# Mutating a minibinder against a Bacteroidota cyclic nucleotide-binding domain

Target, a cyclic nucleotide-binding domain-containing protein from Bacteroidota: MSAFDVFSSLSLFRQVTHEDLLSLIPRITLDFCTYAPGERIMDEESEPLGLVYLLEGRVLGRHGDSRLYFGPGDLLTFAGLYGRDKRAYIGLEAIEKTRVLVVDAKSLLFLMQQHSAIMATYLGWLSDAADPVRCLHTLSERQHHVDDRP

Starting design, a 72-residue minibinder: MARRRARVHVDVPIRLAVRGRIYDFVIRLNTPSPEALEDDLRFALNVILSHLGDDSEEAEERIREIAREVLR

Here is the predicted structure of the unmutated complex.
């Protein structure tokens, strides 16, 4: 994993030229946020911060008794930004010194409107995360694998 | 020193020359204390410049100059 792996957090822009990116930055909000160990990043069931790239550190995600751990290169939030409720179900807390890049929902929508490759990337992430076909495929396989002969 | 310092939110105007062109933009920083501000600015600049393929020693020196000028 190269020094460029921190920049995998910018994979949203991978199919955008550097010139296009530089022309877009003045028109959006890019928030670089740093959190001390133990600091709360996002409360459970609060409004999502936006598309959140984890650049450095480690983050604990909580929902009820469930615990998830995130490290550099992970997207902490990206789904639910445009949903009816706009609520994050998972709460986030820095385990160690943590740095994130946040792209708010309004900025992300603008970027998708300006460059279809950005929209394609985001739709891909949503499609992977919302994989009901995998559930249906599993059920279908159980129906096809079941030998009806006694 | 038992009291927690308030978080700092600051917009930092940046002028960056890339391949003979000048770009003006703003970096937004959200940092746990005023003492962390310089480190956080340098990190953000490094992320942006490295993504654009500029990780030279000249880029590091420019980052130091920008941070010094902005912070005092």
């Amino acid at each position: 994993m190269s020094a460029f792996d921190v920049f995998s957090s910018l994979s949203l822009f991978r199919q955008v030229t550097h010139e296009d990116l530089l022309s877009l930055i003045p028109r959006i909000t890019l928030d670089f946020c740093t959190y001390a160990p133990g600091e709360r990043i996002m409360d459970e069931e609060s409004e999502p911060l936006g598309l959140v790239y984890l650049l450095e550190g480690r983050v604990l995600g909580r929902h009820g008794d469930s615990r998830l751990y995130f490290g550099p290169g992970d997207l902490l939030t990206f789904a639910g930004l445009y949903g009816r409720d706009k609520r994050a179900y998972i709460g986030l807390e820095a385990i160690e010194k943590t740095r994130v890049l946040v792209v708010d929902a309004k900025s992300l929508l603008f970027l998708m409107q300006q460059h279809s490759a950005i929209m394609a990337t985001y739709l891909g992430w949503l499609s992977d995360a919302a994989d009901p076909v995998r559930c249906l495929h599993t059920l279908s396989e159980r129906q096809h694998h079941v030998d009806d002969r006694p | 020193m038992a009291r927690r310092r308030a978080r700092v939110h600051v917009d930092v105007p940046i002028r960056l020359a890339v391949r003979g062109r000048i770009y003006d933009f703003v970096i937004r920083l959200n940092t746990p204390s005023p003492e962390a501000l310089e480190d956080d600015l340098r990190f953000a600049l490094n992320v942006i410049l490295s993504h654009l393929g500029d990780d030279s020693e000249e880029a590091e020196e420019r980052i130091r100059e920008i941070a010094r000028e902005v912070l005092r």

The site combines an exposed target strand, running through Leu30, Phe32 and Thr34, with a nonpolar helical surface that includes Phe7, Leu22 and Ile25. The target's Glu39 and Arg99 supply charges nearby. The binder lays its second strand along the target strand and rests its helix beside it.

All structures and binding outcomes here come from computation, not measurement. Each variant is made from, and compared with, the best design so far, called the working design.

## Valine 26 to glutamine

The binder bearing Gln26 is predicted to hold the target better than the starting design. Valine in this strand position makes no lasting contact, whereas glutamine forms a backbone hydrogen bond with target Leu30, extending the strand pairing. Because the bond joins main chains, the side chain's role is probably indirect. Binder Arg19 also reaches target His18. The mutation is kept.

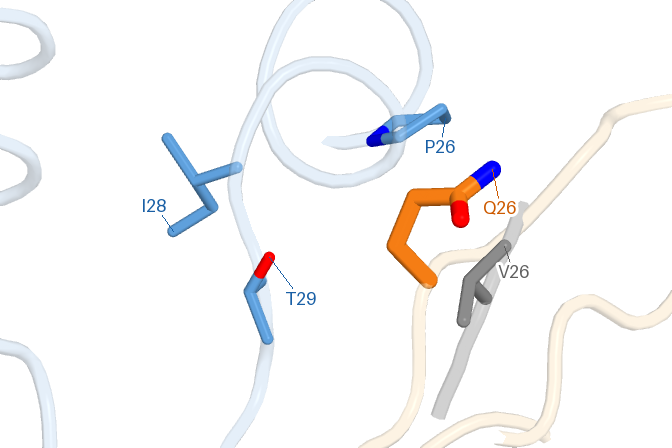
Valine 26 to glutamine near target Pro26, Ile28 and Thr29, with the old side chain gray, the new one orange and target residues blue. Dashes in these pictures mark polar contacts in a single prediction; the text follows the consensus of the predictions, so the two can differ.

## Arginine 7 to tyrosine

Tyrosine at binder position 7 shifts predicted binding unfavorably. The loop arginine forms a salt bridge with target Glu39, hydrogen-bonds to the Thr34 backbone and lies against Tyr35. Tyrosine contacts only Glu39, and its neutral hydroxyl is probably a poor substitute for the charge.

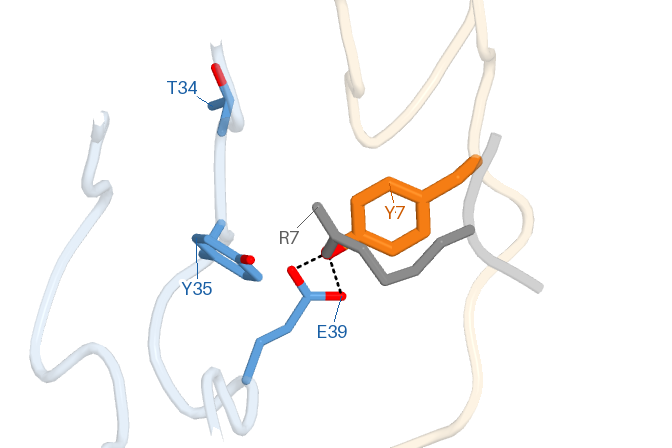
Arginine 7 to tyrosine beside target Thr34, Tyr35 and Glu39.

## Arginine 4 to isoleucine, aspartate 39 to glutamate, alanine 44 to arginine, isoleucine 48 to glycine

Modeling suggests that, with these four mutations, the binder loses affinity. Its Ile4 gives up a salt bridge to target Glu39, and Gly48 vacates target Leu30. The binder's new Glu39 pairs with target Lys97 and Arg99, but Arg44 brings a like charge close to that same Arg99. The pose shifts, and no single mutation can be blamed.

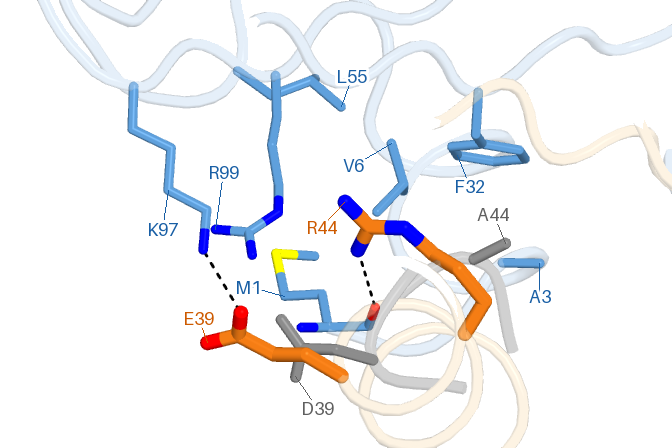
Alanine 44 to arginine and aspartate 39 to glutamate, with target residues including Phe32, Lys97 and Arg99.

## Isoleucine 27 to lysine, serine 50 to isoleucine

The binder bearing Lys27 and Ile50 is expected to bind far worse, and it has no reliable modeled placement. Previously, its Ile27 rests on target Phe32 and Ser50 on target Phe4. A charge against an aromatic ring or added bulk on the helix could be responsible.

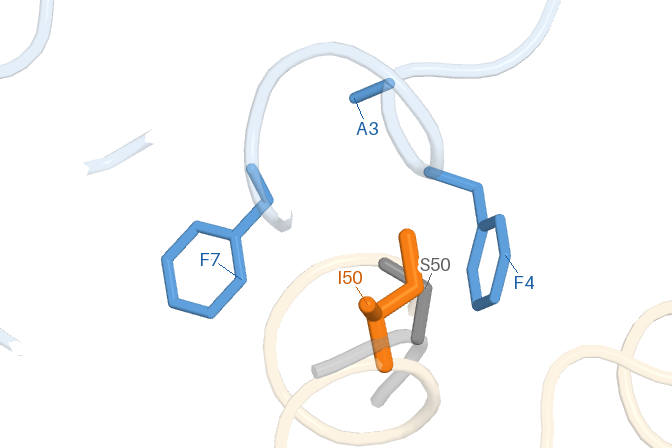
Serine 50 to isoleucine, overlaid on the earlier design's pose near target Ala3, Phe4 and Phe7.

## Phenylalanine 43 to threonine, asparagine 46 to tryptophan

Placed in the working design's helix, Thr43 and Trp46 lower predicted binding. Phenylalanine spans target Leu55 and Arg99, while the shorter threonine reaches only Arg99. Tryptophan merely grazes target Ser2 and Phe4, apparently offering little compensation.

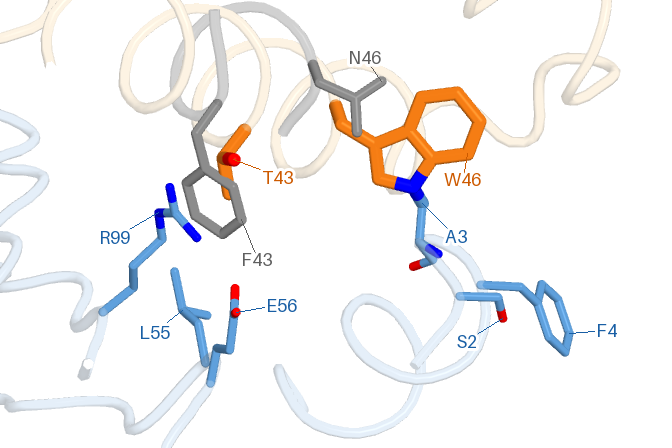
Phenylalanine 43 to threonine and asparagine 46 to tryptophan, with target residues including Phe4, Leu55 and Arg99.

## Arginine 7 to aspartate

With aspartate at position 7, the binder loses modeled affinity. The arginine's contacts disappear, and a negative charge now faces target Glu39. Together with the tyrosine variant, this suggests a preference for positive charge here.

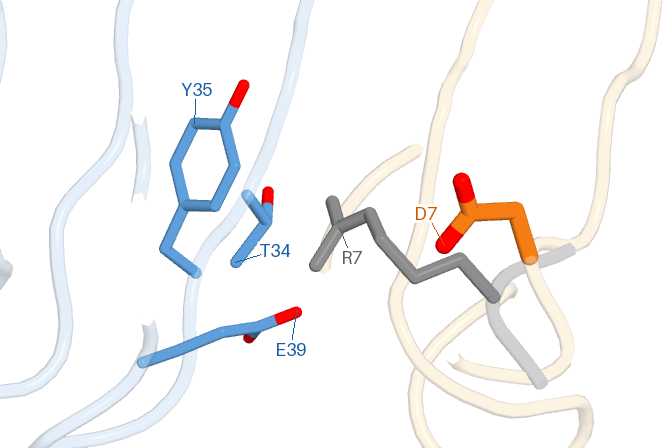
Arginine 7 to aspartate beside target Thr34, Tyr35 and Glu39.

## Arginine 7 to lysine, valine 18 to isoleucine, phenylalanine 43 to leucine, isoleucine 48 to valine

The binder bearing these four mutations is predicted to bind far worse. Lys7 preserves the bonds to target Glu39 and Thr34 but leaves Tyr35. Ile18 still meets target Leu22, Leu43 loses target Leu55, and Val48 trades target Leu30 for Phe32. Each change is chemically mild, but their costs may accumulate.

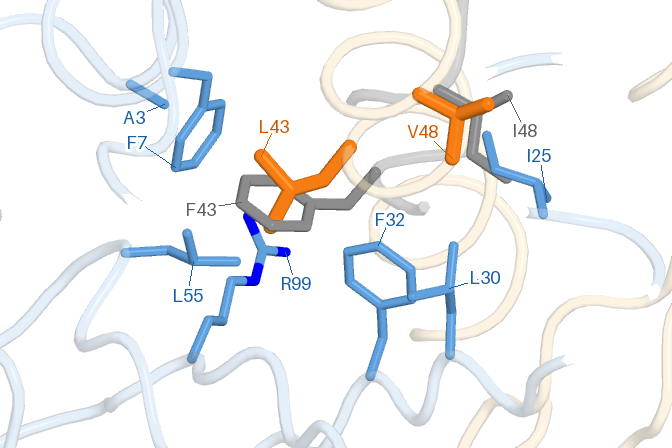
Phenylalanine 43 to leucine and isoleucine 48 to valine, with target residues including Leu30, Phe32, Leu55 and Arg99.

## Arginine 7 to lysine, arginine 19 to glutamate

Lys7 and Glu19 together move computed binding unfavorably. Lysine retains only the salt bridge to target Glu39, and Glu19 lets go of target His18. Arginine's broad guanidinium group may offer more at position 7 than charge alone, although the two effects are not separated.

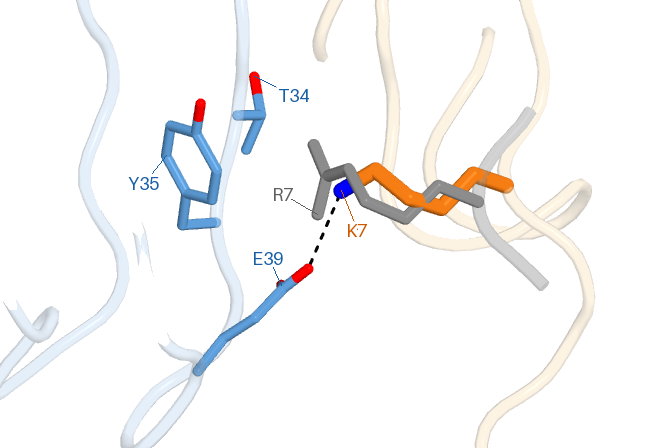
Arginine 7 to lysine beside target Thr34, Tyr35 and Glu39.

## Aspartate 24 to asparagine, histidine 51 to phenylalanine

Modeling suggests that, with Asn24 and Phe51, the binder gains affinity. Position 24 only brushes target Pro26 before and after. On the helix, histidine touches target Phe7 and makes a backbone hydrogen bond to His18. Phenylalanine keeps both and also packs against target Asp5, His18, Leu21, Leu22 and Ile25. A nonpolar ring in this largely hydrophobic hollow is a plausible explanation, though it is not tested alone.

Binder Arg28 gains a salt bridge to target Asp31, while Arg19 leaves His18, so the latter contact seems dispensable. Both mutations are carried forward.

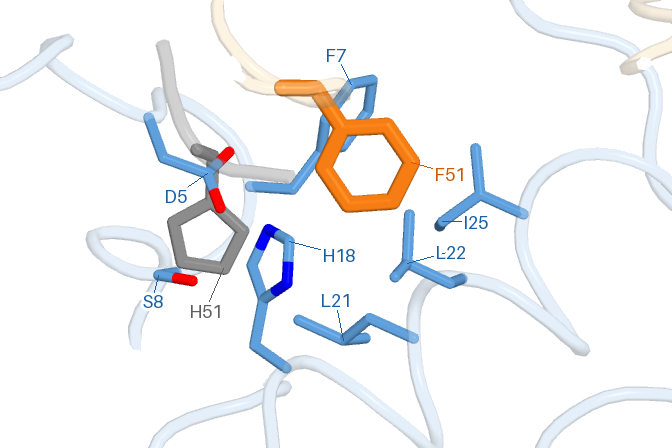
Histidine 51 to phenylalanine, with target residues including Phe7, His18, Leu21, Leu22 and Ile25.

## Arginine 7 to lysine, arginine 28 to glutamine, leucine 29 to phenylalanine, alanine 44 to glycine

The binder bearing this set is expected to bind far worse than the new working design. Lys7 again keeps only its salt bridge. Gln28 maintains strand pairing but loses the charge pair with target Asp31. Phe29 gains contact with target Phe32 as Gly44 withdraws from it, and binder Gln26 loses its backbone bond. Any of these changes may contribute.

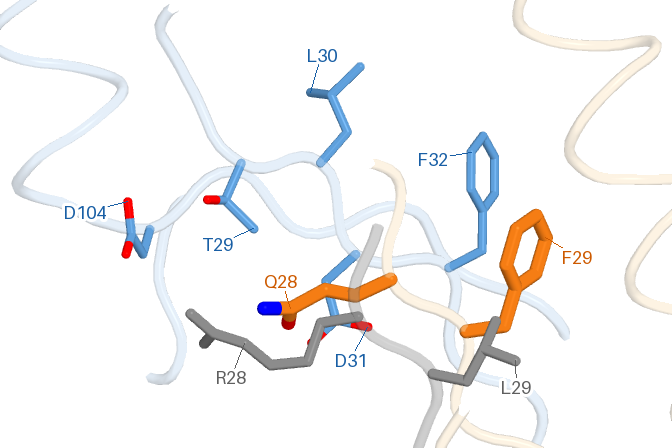
Arginine 28 to glutamine and leucine 29 to phenylalanine, with target residues including Leu30, Asp31 and Phe32.

## Asparagine 30 to serine

Serine at binder position 30 leaves predicted binding about where it was. Both residues pair with the backbone of target Phe32 and Thr34 and touch Cys33, so the main chain appears to do most of the work. The working design is unchanged.

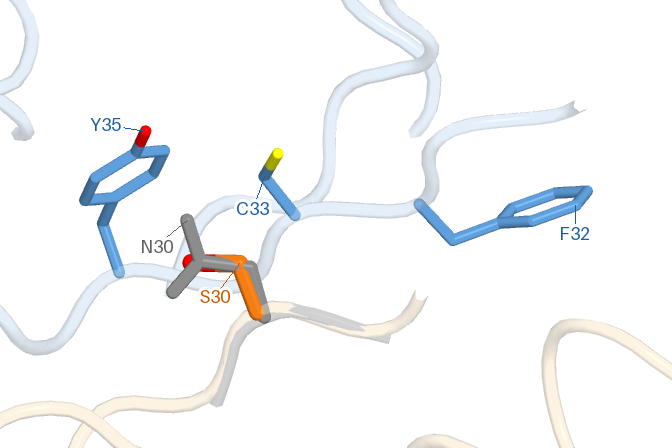
Asparagine 30 to serine near target Phe32, Cys33 and Tyr35.

## Asparagine 24 to aspartate, phenylalanine 25 to isoleucine, aspartate 40 to asparagine, valine 47 to isoleucine

With these mutations, the binder roughly retains its modeled affinity. Position 24 stays marginal, Ile25 loses target Ile25, and Ile47 loses target Phe32. Asn40 gives up the salt bridge to target Arg99 but keeps a hydrogen bond to Thr34 and adds one to the Phe32 backbone. Gains and losses may cancel, and the set is not adopted.

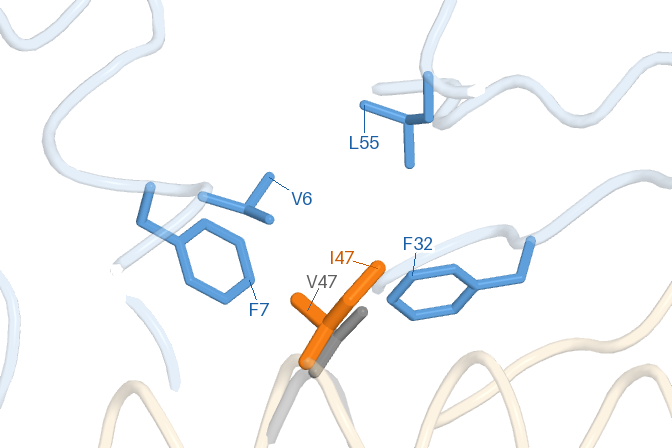
Valine 47 to isoleucine among target Val6, Phe7, Phe32 and Leu55.

## Alanine 44 to asparagine

The binder bearing Asn44 is predicted to bind far worse. Like alanine, asparagine sits against target Phe32, but the pose moves. Binder Phe43 leaves target Phe32 and Leu55, and Gln26 loses its backbone bond. This spot seems to suit a small nonpolar side chain, consistent with the earlier losses in variants containing arginine or glycine here.

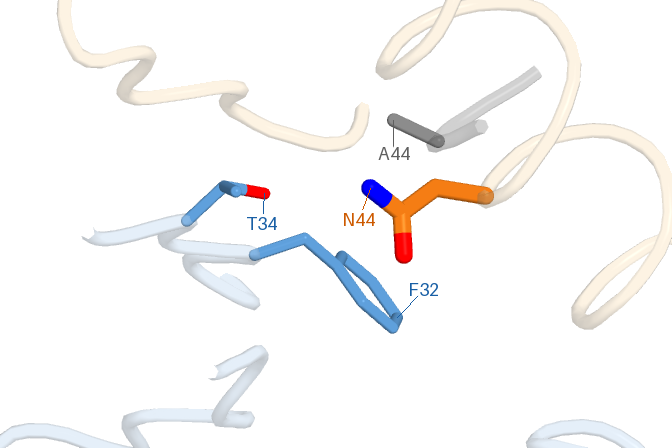
Alanine 44 to asparagine beside target Phe32 and Thr34.

## Arginine 7 to lysine, asparagine 30 to glutamine, valine 47 to proline, leucine 52 to threonine

Together, these mutations shift predicted binding unfavorably. Lys7 leaves target Tyr35, Gln30 preserves strand pairing, and position 52 remains peripheral. Pro47 keeps target Val6 but loses Phe7 and Phe32. Proline may also distort the helix, since it cannot donate a backbone hydrogen bond.

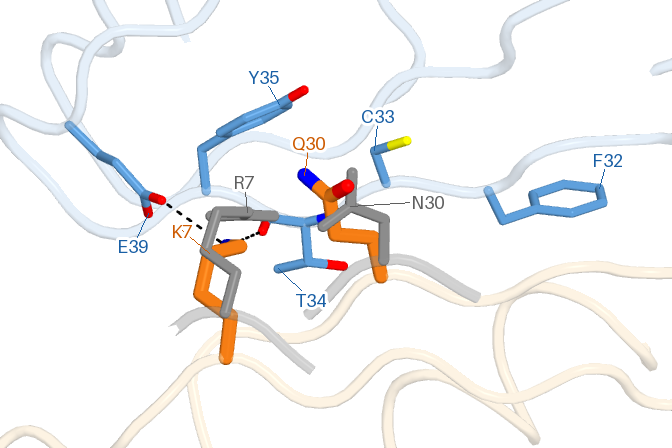
Asparagine 30 to glutamine and arginine 7 to lysine, with target residues including Cys33, Tyr35 and Glu39.

## Asparagine 30 to lysine, aspartate 40 to arginine

Modeling suggests that, with Lys30 and Arg40, the binder loses much of its affinity, and no dependable pose emerges. The original Asp40 bonds to target Thr34 and Arg99, so reversing its charge could cause repulsion. Lysine in the paired strand may also contribute.

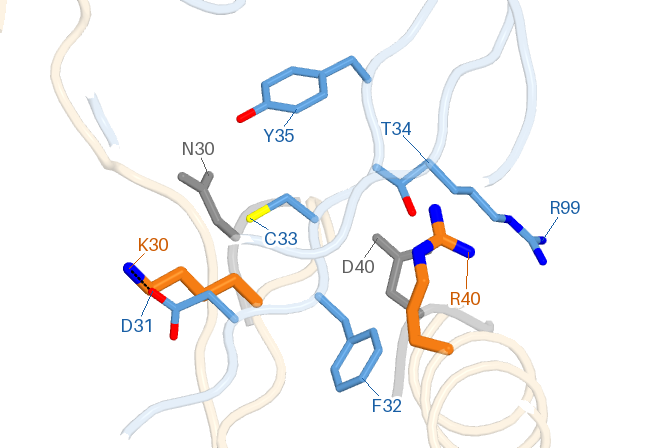
Asparagine 30 to lysine and aspartate 40 to arginine, with target residues including Phe32, Thr34 and Arg99.

## Asparagine 30 to serine, arginine 42 to glutamate, asparagine 46 to arginine, leucine 49 to phenylalanine

The binder bearing these four mutations is predicted to hold the target better. Ser30 keeps the same contacts and is neutral alone, while positions 42 and 49 have no persistent target contact before or after. Arg46 reaches target Phe4, which asparagine does not, and binder Phe43 and Val47 join it there. Fuller coverage of that ring may explain the gain, though indirect effects remain possible. All four are kept.

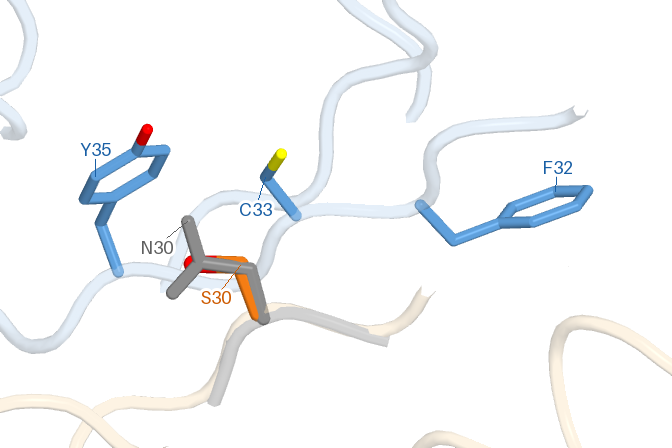
Asparagine 30 to serine near target Phe32, Cys33 and Tyr35.

## Leucine 29 to glutamine, aspartate 40 to glutamate

Gln29 and Glu40 leave computed binding essentially unchanged. Position 29 only skims target Phe32 either way. Glutamate keeps the bonds to target Thr34 and Arg99 and adds a salt bridge to Lys97, while binder Phe43 slips off target Phe32. The extra charge pair brings no evident net benefit, and neither mutation is retained.

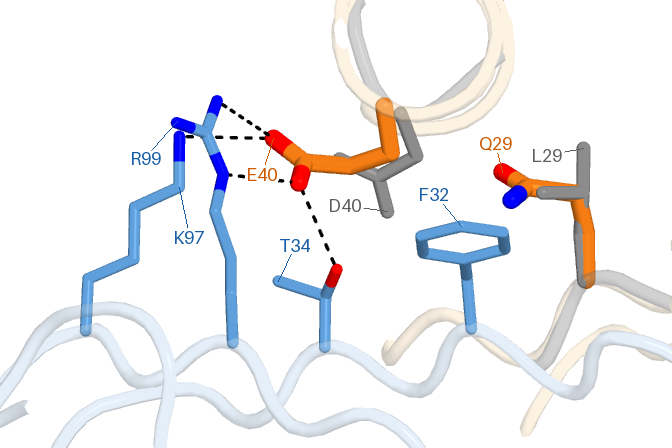
Aspartate 40 to glutamate and leucine 29 to glutamine near target Phe32, Thr34, Lys97 and Arg99.

## Leucine 29 to proline, phenylalanine 51 to tyrosine

With Pro29 and Tyr51, the binder loses modeled affinity. Tyrosine hydrogen-bonds to the backbone of target Leu21 and Leu22 but leaves His18, and binder Phe43 and Arg46 release target Phe4. The hydroxyl may reposition the helix, or proline may strain the strand despite scarcely touching target Phe32.

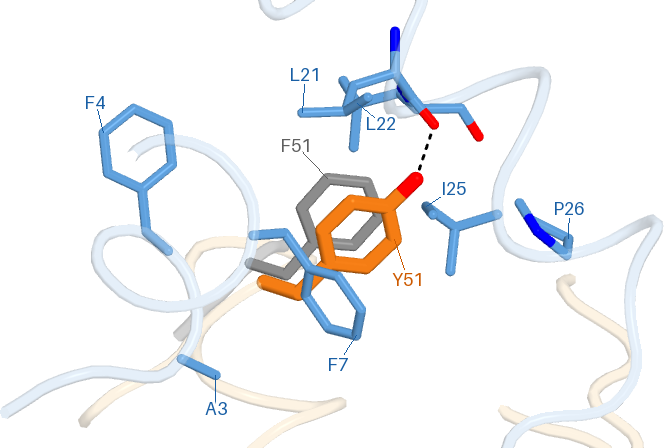
Phenylalanine 51 to tyrosine, with target residues including Phe7, Leu21, Leu22 and Ile25.

## The resulting design

The best design overall: MARRRARVHVDVPIRLAVRGRIYNFQIRLSTPSPEALEDDLEFALRVIFSFLGDDSEEAEERIREIAREVLR

It carries Asn24, Gln26, Ser30, Glu42, Arg46, Phe49 and Phe51. It is predicted to bind far better than the starting design, with a confidently modeled interface.

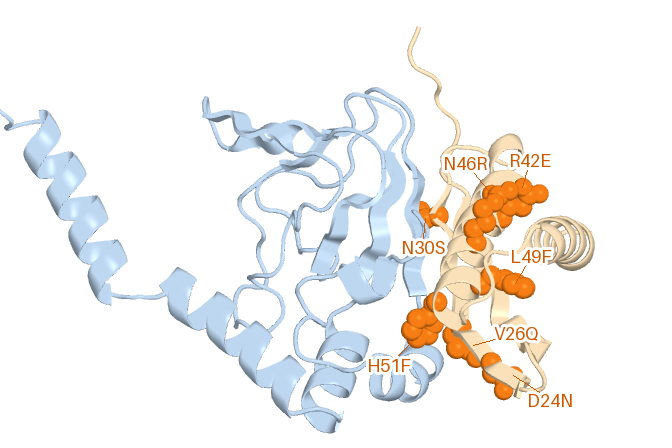
The final complex, with the target pale blue, the binder pale orange and side chains that differ from the start as orange spheres.

## What this target wants from a binder

The predictions favor a strand whose positions 26, 28 and 30 pair with the backbone of target Leu30, Phe32 and Thr34. Around it, they favor Arg7 facing target Glu39, Arg28 facing target Asp31, and an acid or amide at position 40 bonding to target Thr34.

On the binder's helix, they favor Phe43 against target Leu55, a small Ala44 against target Phe32, valine or isoleucine at 47, and Phe51 in the hollow lined by target Phe7, Leu21, Leu22 and Ile25. Binder Arg46 helps cover target Phe4.

The clearest things to avoid, because each lowers predicted binding alone, are tyrosine or aspartate at binder position 7 and asparagine at 44. Combined mutations also argue, less firmly, against positive charge near target Arg99, lysine at binder position 27, smaller side chains at 43, and proline in the binding strand or helix.